# Redesigning a minibinder for a grapevine Copia-like protein

Target, the retrotransposon Copia-like N-terminal domain-containing protein of Vitis vinifera: MPSSTHSSDLHLPSSSTSSPVSLSLNHALPIKLDRNNYILWKTQMENVVYANGFEEYIDGTKPCPPQELHTGELNPDFVQWRRFDRMVLSWLYSTLTPDIMGQIVGFQTSHDAWMALHKIFSASSKARIL

Starting minibinder, 77 residues: NLKKKMLFFKEKIVVEVLIDFGASPSTIKSVVDILDKPIKDVDDDDDDEEAYNKFADVIFQIFPEISKNPDFFSSSQ

Predicted starting complex, target first:
């Protein structure tokens, strides 16, 4: 019975779907960082990063591998490290307002961006005296 | 307009990650189309919540699946 034209793209036959995905935005997204919620934002971001196994990118304990092998060829470990670090960096960026993002776009790694945010918002807590 | 500039910069980062993980040009175009709509509607006075939600959908729901399966976009099996 080859006549089911309507069923050709219901759920399953999506060409990309080894992923089983009806993902829902009802999951608790990290809050958008502002000047009043840094501690809560940091906790939520750490939870997301830890749940996915990427904490070592933001705490700096997974160092960037050498870009080239001793043979002079591109190191595949460097390529993979950079892919994941850029993914984590995009997670940080997605939770920032435009003005905060503008202060950190020059930092090239997730660790550097994380530390820059810490420095900005640790100083902010002292500035709250007035 | 700084808000739009930063939103398009975020989109650029998403595209670069998709390319790095081997997404096809048609997949990249589909993601860009999803993200462009709310960005184009942002005004200086407007809340960027729709753009935030679309970025969050792509970044927090799709990218973890990429990390668990680096062949996620690789339909060129």
């Amino acid at each position: 019975m080859p006549s089911s034209t309507h069923s050709s793209d219901l759920h399953l036959p999506s060409s990309s779907t080894s992923s089983p995905v009806s993902l829902s935005l009802n999951h608790a997204l990290p809050i958008k960082l502002d000047r009043n919620n840094y501690i809560l934002w940091k906790t939520q971001m750490e939870n997301v990063v830890y749940a996915n196994g990427f904490e070592e990118y933001i705490d700096g304990t997974k160092p960037c591998p050498p870009q080239e092998l001793h043979t002079g060829e591109l190191n595949p470990d460097f390529v993979q490290w950079r892919r994941f670090d850029r993914m984590v960096l995009s997670w940080l960026y997605s939770t920032l307002t435009p003005d905060i993002m503008g202060q950190i776009v020059g930092f090239q790694t997730s660790h550097d961006a994380w530390m820059a945010l810490h420095k900005i918002f640790s100083a902010s807590s002292k500035a709250r005296i007035l | 307009n700084l808000k739009k500039k930063m939103l398009f910069f975020k989109e650029k980062i998403v595209v670069e990650v998709l390319i790095d993980f081997g997404a096809s040009p048609s997949t990249i175009k589909s993601v860009v189309d999803i993200l462009d709509k709310p960005i184009k509607d942002v005004d200086d006075d407007d809340d960027d919540e729709e753009a935030y939600n679309k970025f969050a959908d792509v970044i927090f729901q799709i990218f973890p699946e990429i990390s668990k399966n680096p062949d996620f976009f690789s339909s060129s099996q």

The site is mostly helical. Binder helix 1 runs from target P98 and M101, past Y93, to R83 and R86. Binder helix 3 covers a hydrophobic patch around target M87 and W91 and reaches the loop carrying L29, P30 and K32. All structures and outcomes here are computed, and none is measured.

## Helix 3 and the target loop

The first design carries Q61L, and predicted binding is reduced. Binder Q61 lies against target L23 and hydrogen-bonds to the backbone of target S24. Leucine cannot make that bond, a plausible cost, although the variant has no reliable pose to check.

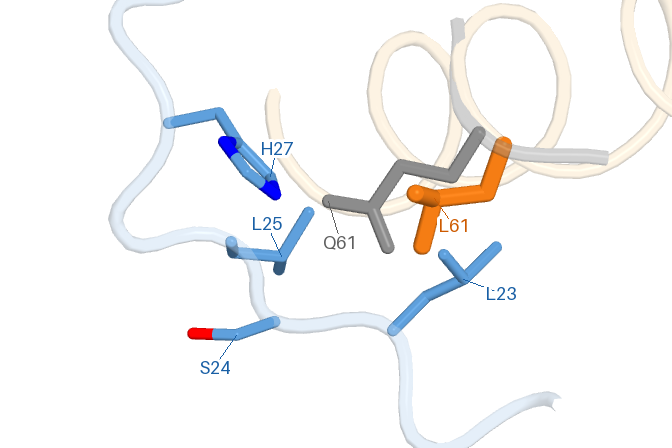
Q61L overlaid on the earlier pose, with the old side chain gray, the new one orange and target L23, S24, L25 and H27 blue. These views use one predicted model apiece and draw its polar contacts as dashes; the text goes by what most predictions agree on, which may be fewer bonds.

Y52W underperforms the starting design in silico. The tyrosine touches target K32, S94 and T95 and hydrogen-bonds to the P30 backbone. Tryptophan is larger and lacks the hydroxyl, so it may fit poorly, but its placement is uncertain.

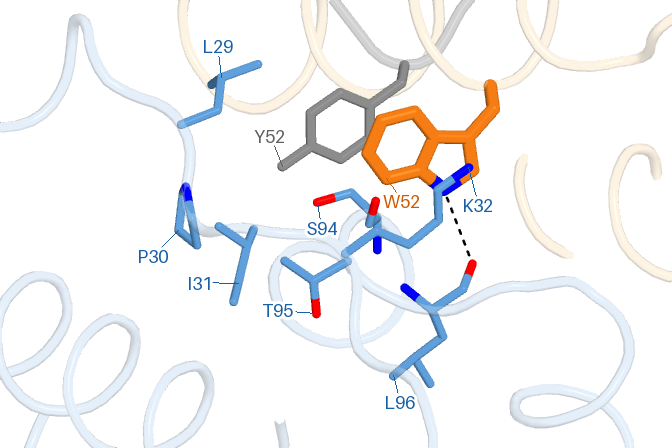
Y52W beside target P30, K32, S94 and T95.

## Around target W91, Y93 and P98

I13L/P64S comes out far ahead in the prediction. In helix 1, I13 touches target S90 and Y93, whereas L13 keeps only Y93. In helix 3, P64 rests against target N52 and W91, whereas S64 hydrogen-bonds to W91. Removing proline may also relax the helix, but neither replacement is tested alone.

The pose shifts: binder L2 takes over from K3 and M6 at target P98, and binder Y52 gains a hydrogen bond to the target L96 backbone. Both replacements are carried forward.

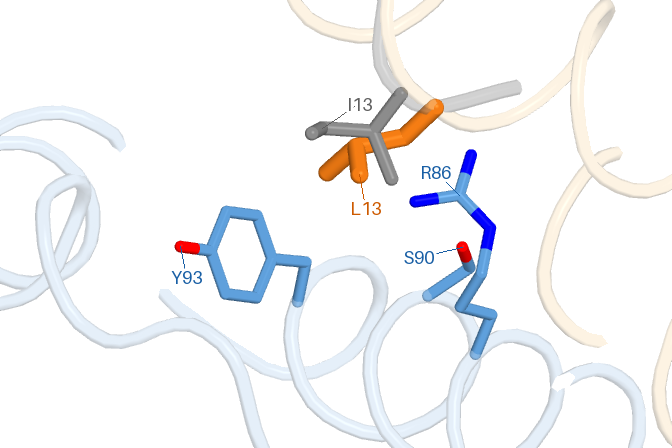
I13L with target R86, S90 and Y93.

Adding K5W is predicted to diminish binding. Binder K5 contacts target P98 and M101 and forms a salt bridge with D99. Tryptophan retains only M101, so its larger surface apparently fails to repay the lost charge pair and packing.

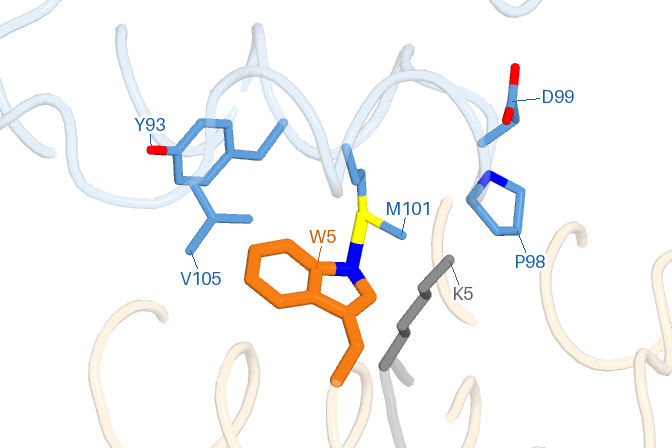
K5W near target P98, D99 and M101.

## Helices 3 and 4 and their surroundings

With Q61L/F72N, predicted binding is greatly reduced. Binder Q61 now sits against target L25 and L29, while F72, in helix 4, has no persistent target contact. The variant cannot be placed reliably, and although Q61L is unfavorable in the starting design, its share of this loss is unknown.

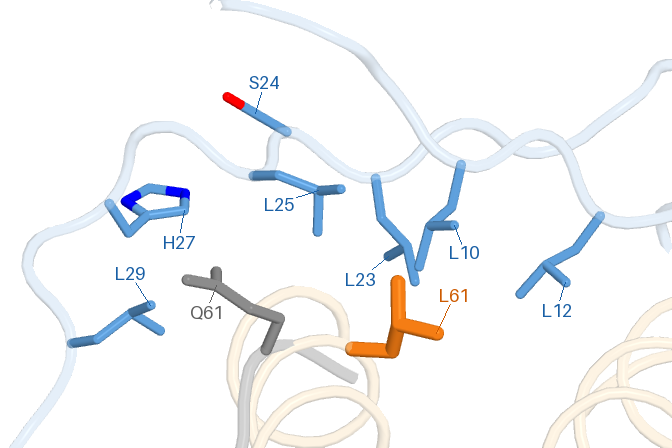
Q61L superimposed on the earlier pose, with target L23, L25 and L29.

N53E/S64E falls far behind the best design so far in the prediction. Binder N53 only grazes target K32, and S64 hydrogen-bonds to target W91. No dependable pose emerges, but putting a charge beside that large aromatic ring could be costly, since glutamate prefers to stay hydrated.

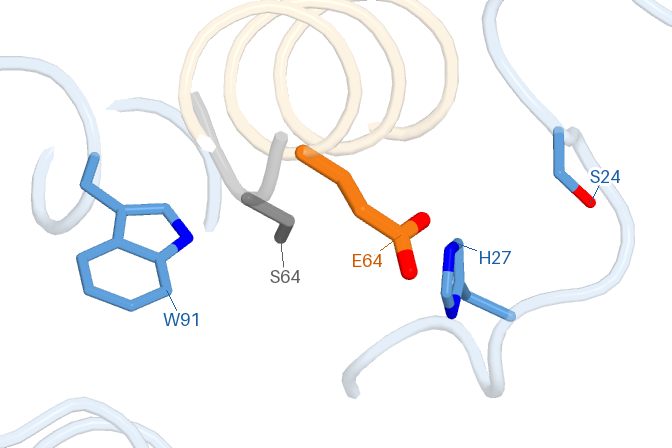
S64E overlaid on the earlier pose, near target S24, H27 and W91.

F72L alone strongly underperforms in silico. Neither side chain holds a steady contact with the target, yet the binder shifts, losing the contacts of L2 with target P98, F9 with target S94 and Y52 with the target L96 backbone. The phenylalanine may support the binder's own fold.

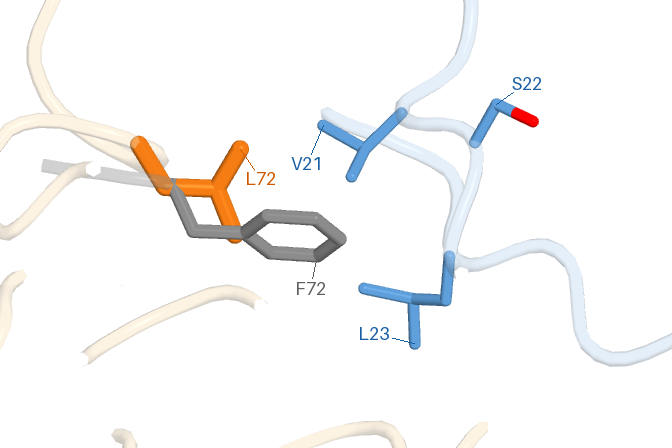
F72L with target V21, S22 and L23.

The design with V17A/P70V comes out behind in the prediction. Shortening V17 in helix 1 preserves contact with target R86 but gives up M87, while loop position 70 touches target F84 either way. Lost hydrophobic packing is a reasonable explanation, though the pose also moves and the replacements are not separated.

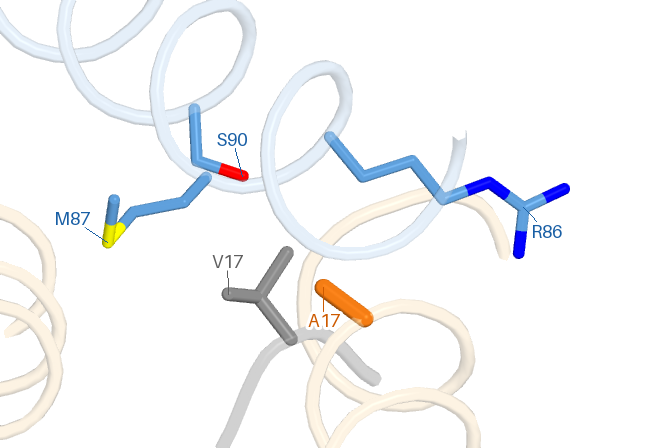
V17A facing target R86, M87 and S90.

For F8N/F72N, predicted binding is reduced. Binder F8, in helix 1, leans on target V105, a contact the small polar asparagine does not keep. Position 72 has no lasting target partner before or after. The binder adopts a different pose, so the cause may not be local.

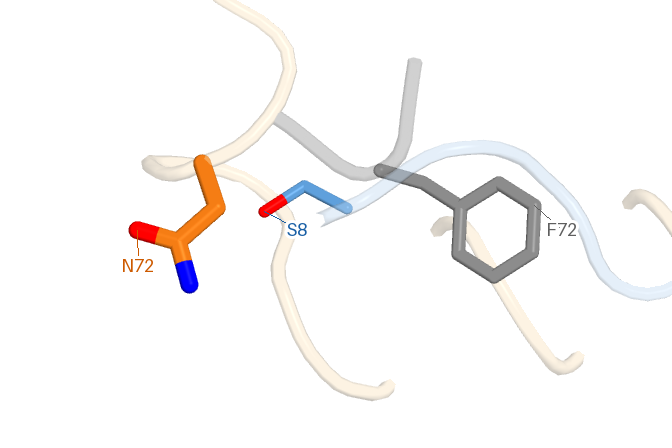
F72N near target S8, with the old binder laid onto the new pose.

E65D/F73L is predicted to diminish binding sharply. Binder E65, in helix 3, reaches target L23 and the shorter aspartate does not, while position 73 in helix 4 makes no stable target contact in either form. The pose shifts, and binder L2, F9 and Y52 lose the same contacts as with F72L.

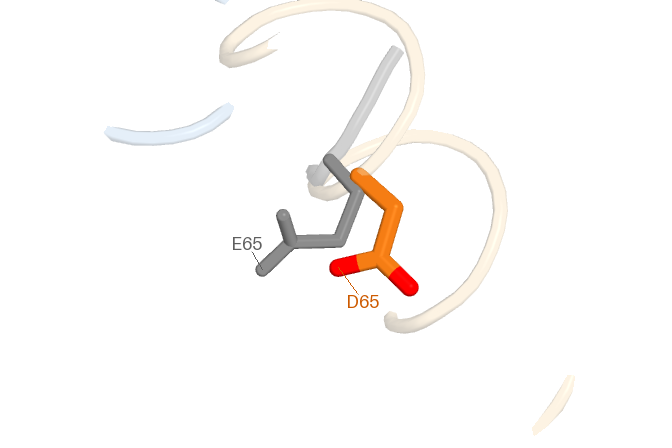
E65D with the old binder laid onto the new pose and no target residue close enough to draw.

E65L is predicted to boost binding greatly. Leucine also gives up target L23, so that contact appears dispensable. The binder resettles with K3 and M6 against target P98 and M6 against target M101, while the salt bridge from binder E16 to target R86 disappears.

L65 has no steady target partner, so direct contacts do not explain the gain. Leucine's preference for helices may contribute. E65L joins I13L/P64S in the best design so far.

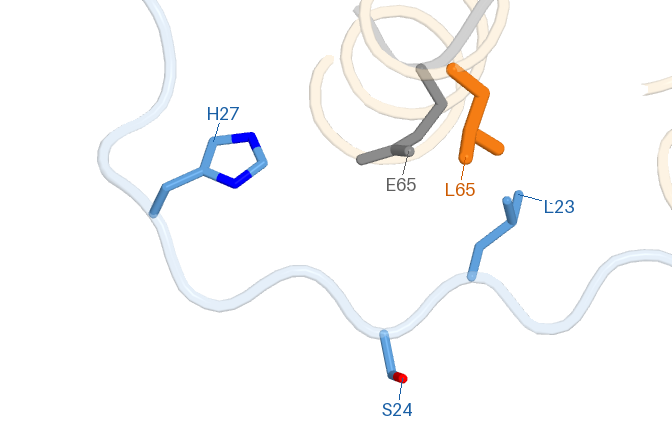
E65L beside target L23, S24 and H27.

## Helix 1 and the target P98 patch

K3H/I66Q underperforms this new reference by a wide margin in silico. Binder K3 lies against target P98, and I66, in helix 3, against target M87. Both replacements could weaken nonpolar packing, but the variant's pose is too uncertain to tell.

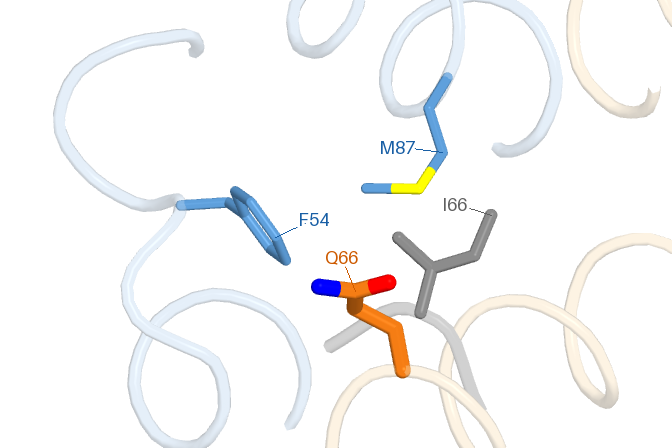
I66Q with target F54 and M87.

With K3I, predicted binding is much reduced. Isoleucine still touches target P98, as lysine does. Farther away, binder F63 loses target V48, while binder E16 regains its salt bridge to target R86. The local contact does not account for so large a drop.

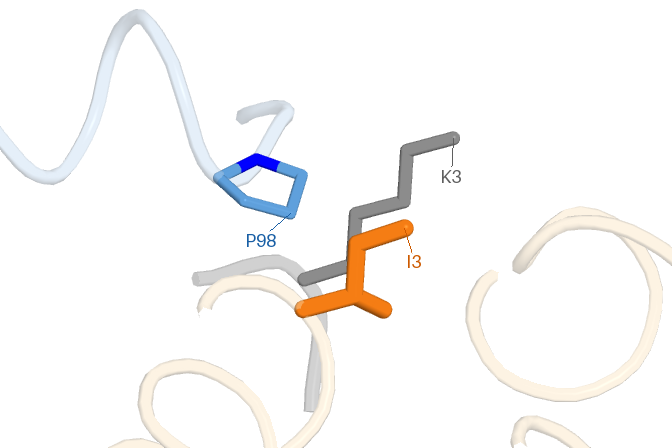
K3I next to target P98.

M6L lands far behind in the prediction. Methionine spans target P98 and M101, whereas leucine reaches only P98. With no other contact changing, this suggests that the long, flexible side chain fills a space the branched one cannot.

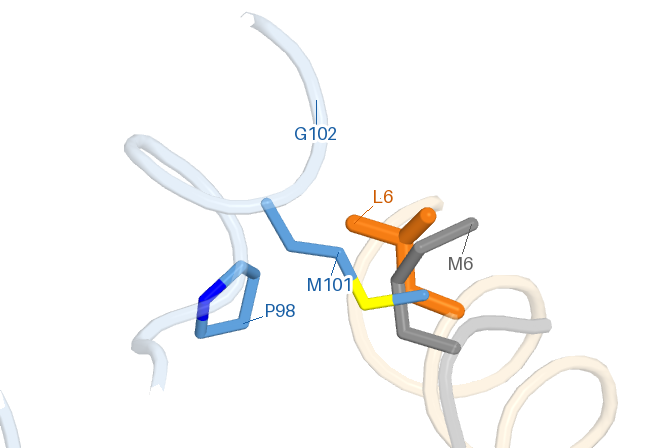
M6L against target P98, M101 and G102.

K3N/L13I is predicted to diminish binding substantially. Asparagine keeps the contact with target P98. Binder L13 by now covers target L89, S90 and Y93, and returning to isoleucine loses L89. Binder F63 also leaves target V48. Leucine's shape may fit better here, but K3N could share the blame.

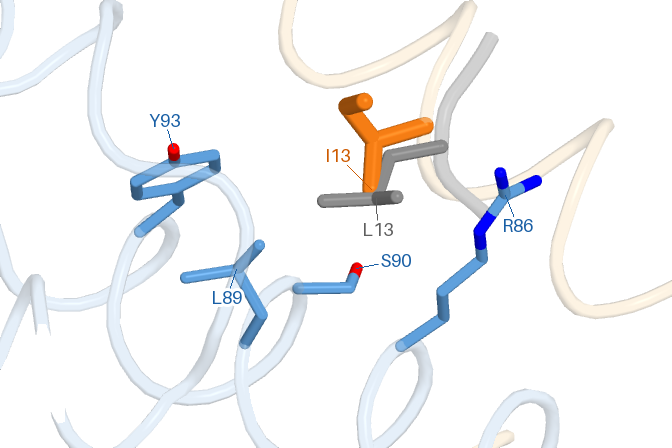
L13I among target R86, L89, S90 and Y93.

## Helix 2 and the flanks of the central target helix

T27I markedly underperforms in silico. This helix 2 position has no consistent target contact with either residue. The pose nevertheless shifts, taking binder F63 off target V48 and F54 and onto S90, which suggests an indirect effect on hydrophobic packing.

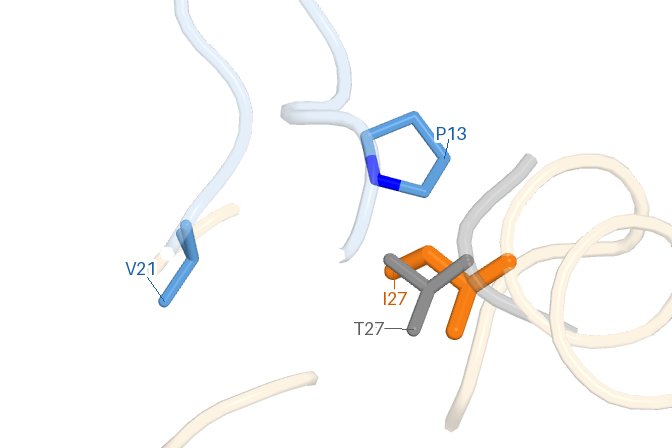
T27I with target P13 and V21.

Predicted binding is heavily reduced by E16V/E49V. Binder E16 only brushes target R86, and valine packs against it more fully. In helix 3, however, V49 cannot keep the salt bridge that E49 makes with target K32. That loss may outweigh the new packing, though binder L2 also leaves target P98.

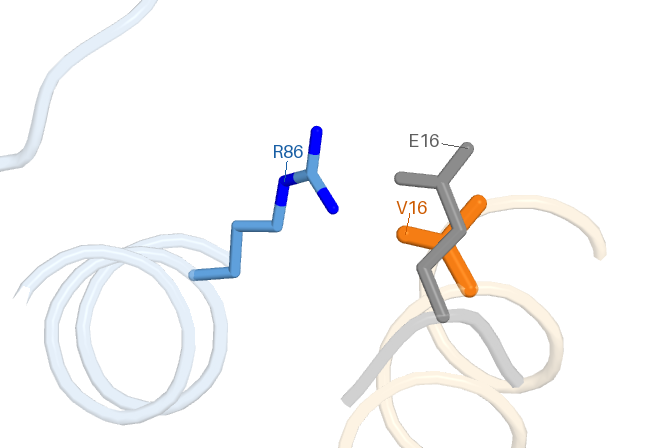
E16V beside target R86.

D57M/F73A comes out far behind in the prediction. In helix 3, methionine settles against target L29, which aspartate hardly reaches, and position 73 still has no steady target partner. The binder shifts, separating D20 from target R83 and R86 and F63 from target V48. Better local packing apparently cannot offset the wider rearrangement.

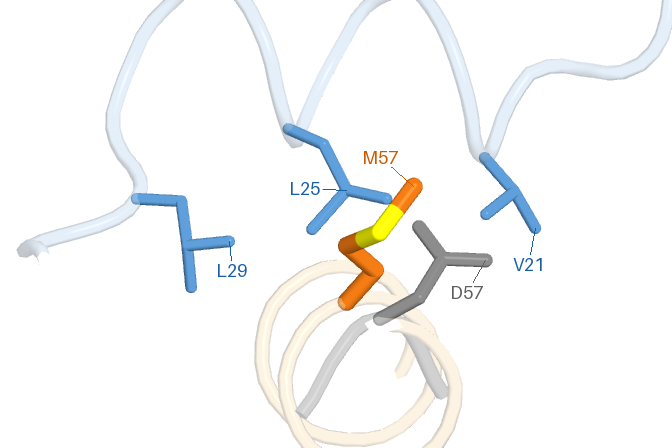
D57M near target V21, L25 and L29.

L13K/S64D severely underperforms in silico. Binder L13 sits on target L89, S90 and Y93, a largely nonpolar surface that probably suits lysine poorly. S64 no longer holds a steady target contact, but aspartate could destabilize its helix. Without a trustworthy pose, both explanations remain tentative.

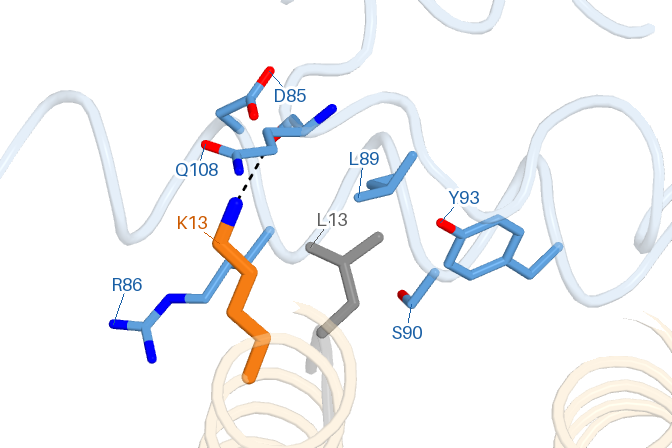
L13K with target R86, L89, S90 and Y93.

## The whole interface

The best design overall carries I13L/P64S/E65L. It far outperforms the start in silico, and its interface is predicted with confidence.

Its sequence: NLKKKMLFFKEKLVVEVLIDFGASPSTIKSVVDILDKPIKDVDDDDDDEEAYNKFADVIFQIFSLISKNPDFFSSSQ

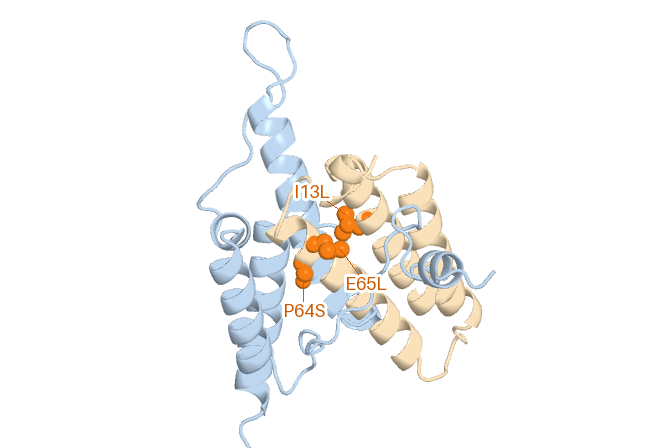
The final complex, with the target pale blue, the binder pale orange and the side chains that differ from the start as orange spheres.

Along helix 1, the predictions favor nonpolar side chains of the right shape: methionine at 6 for target P98 and M101, leucine at 13 for target L89, S90 and Y93, and valine at 17 for target M87. Of these, only M6 is tested alone. Binder F9 and F21 add aromatic packing, and K10 bonds to the target L96 backbone.

On helix 3, the favored design places aromatic F60 and F63 around target W91, with F63 also reaching V48 and F54, and keeps Y52 beside target K32. Acidic residues sit at the edges, with binder D20 pairing with target R86 and binder E49 with target K32. Serine at 64 and leucine at 65 belong to this arrangement despite lacking steady target contacts.

The predictions argue against replacing binder K3, M6 or Q61 with the residues tried, against tryptophan at 5 or 52 and, on the evidence of paired replacements, against charges at 13 or 64. They also favor leaving T27, F72 and probably F73 alone, since residues outside the contact surface may still determine how the binding helices sit.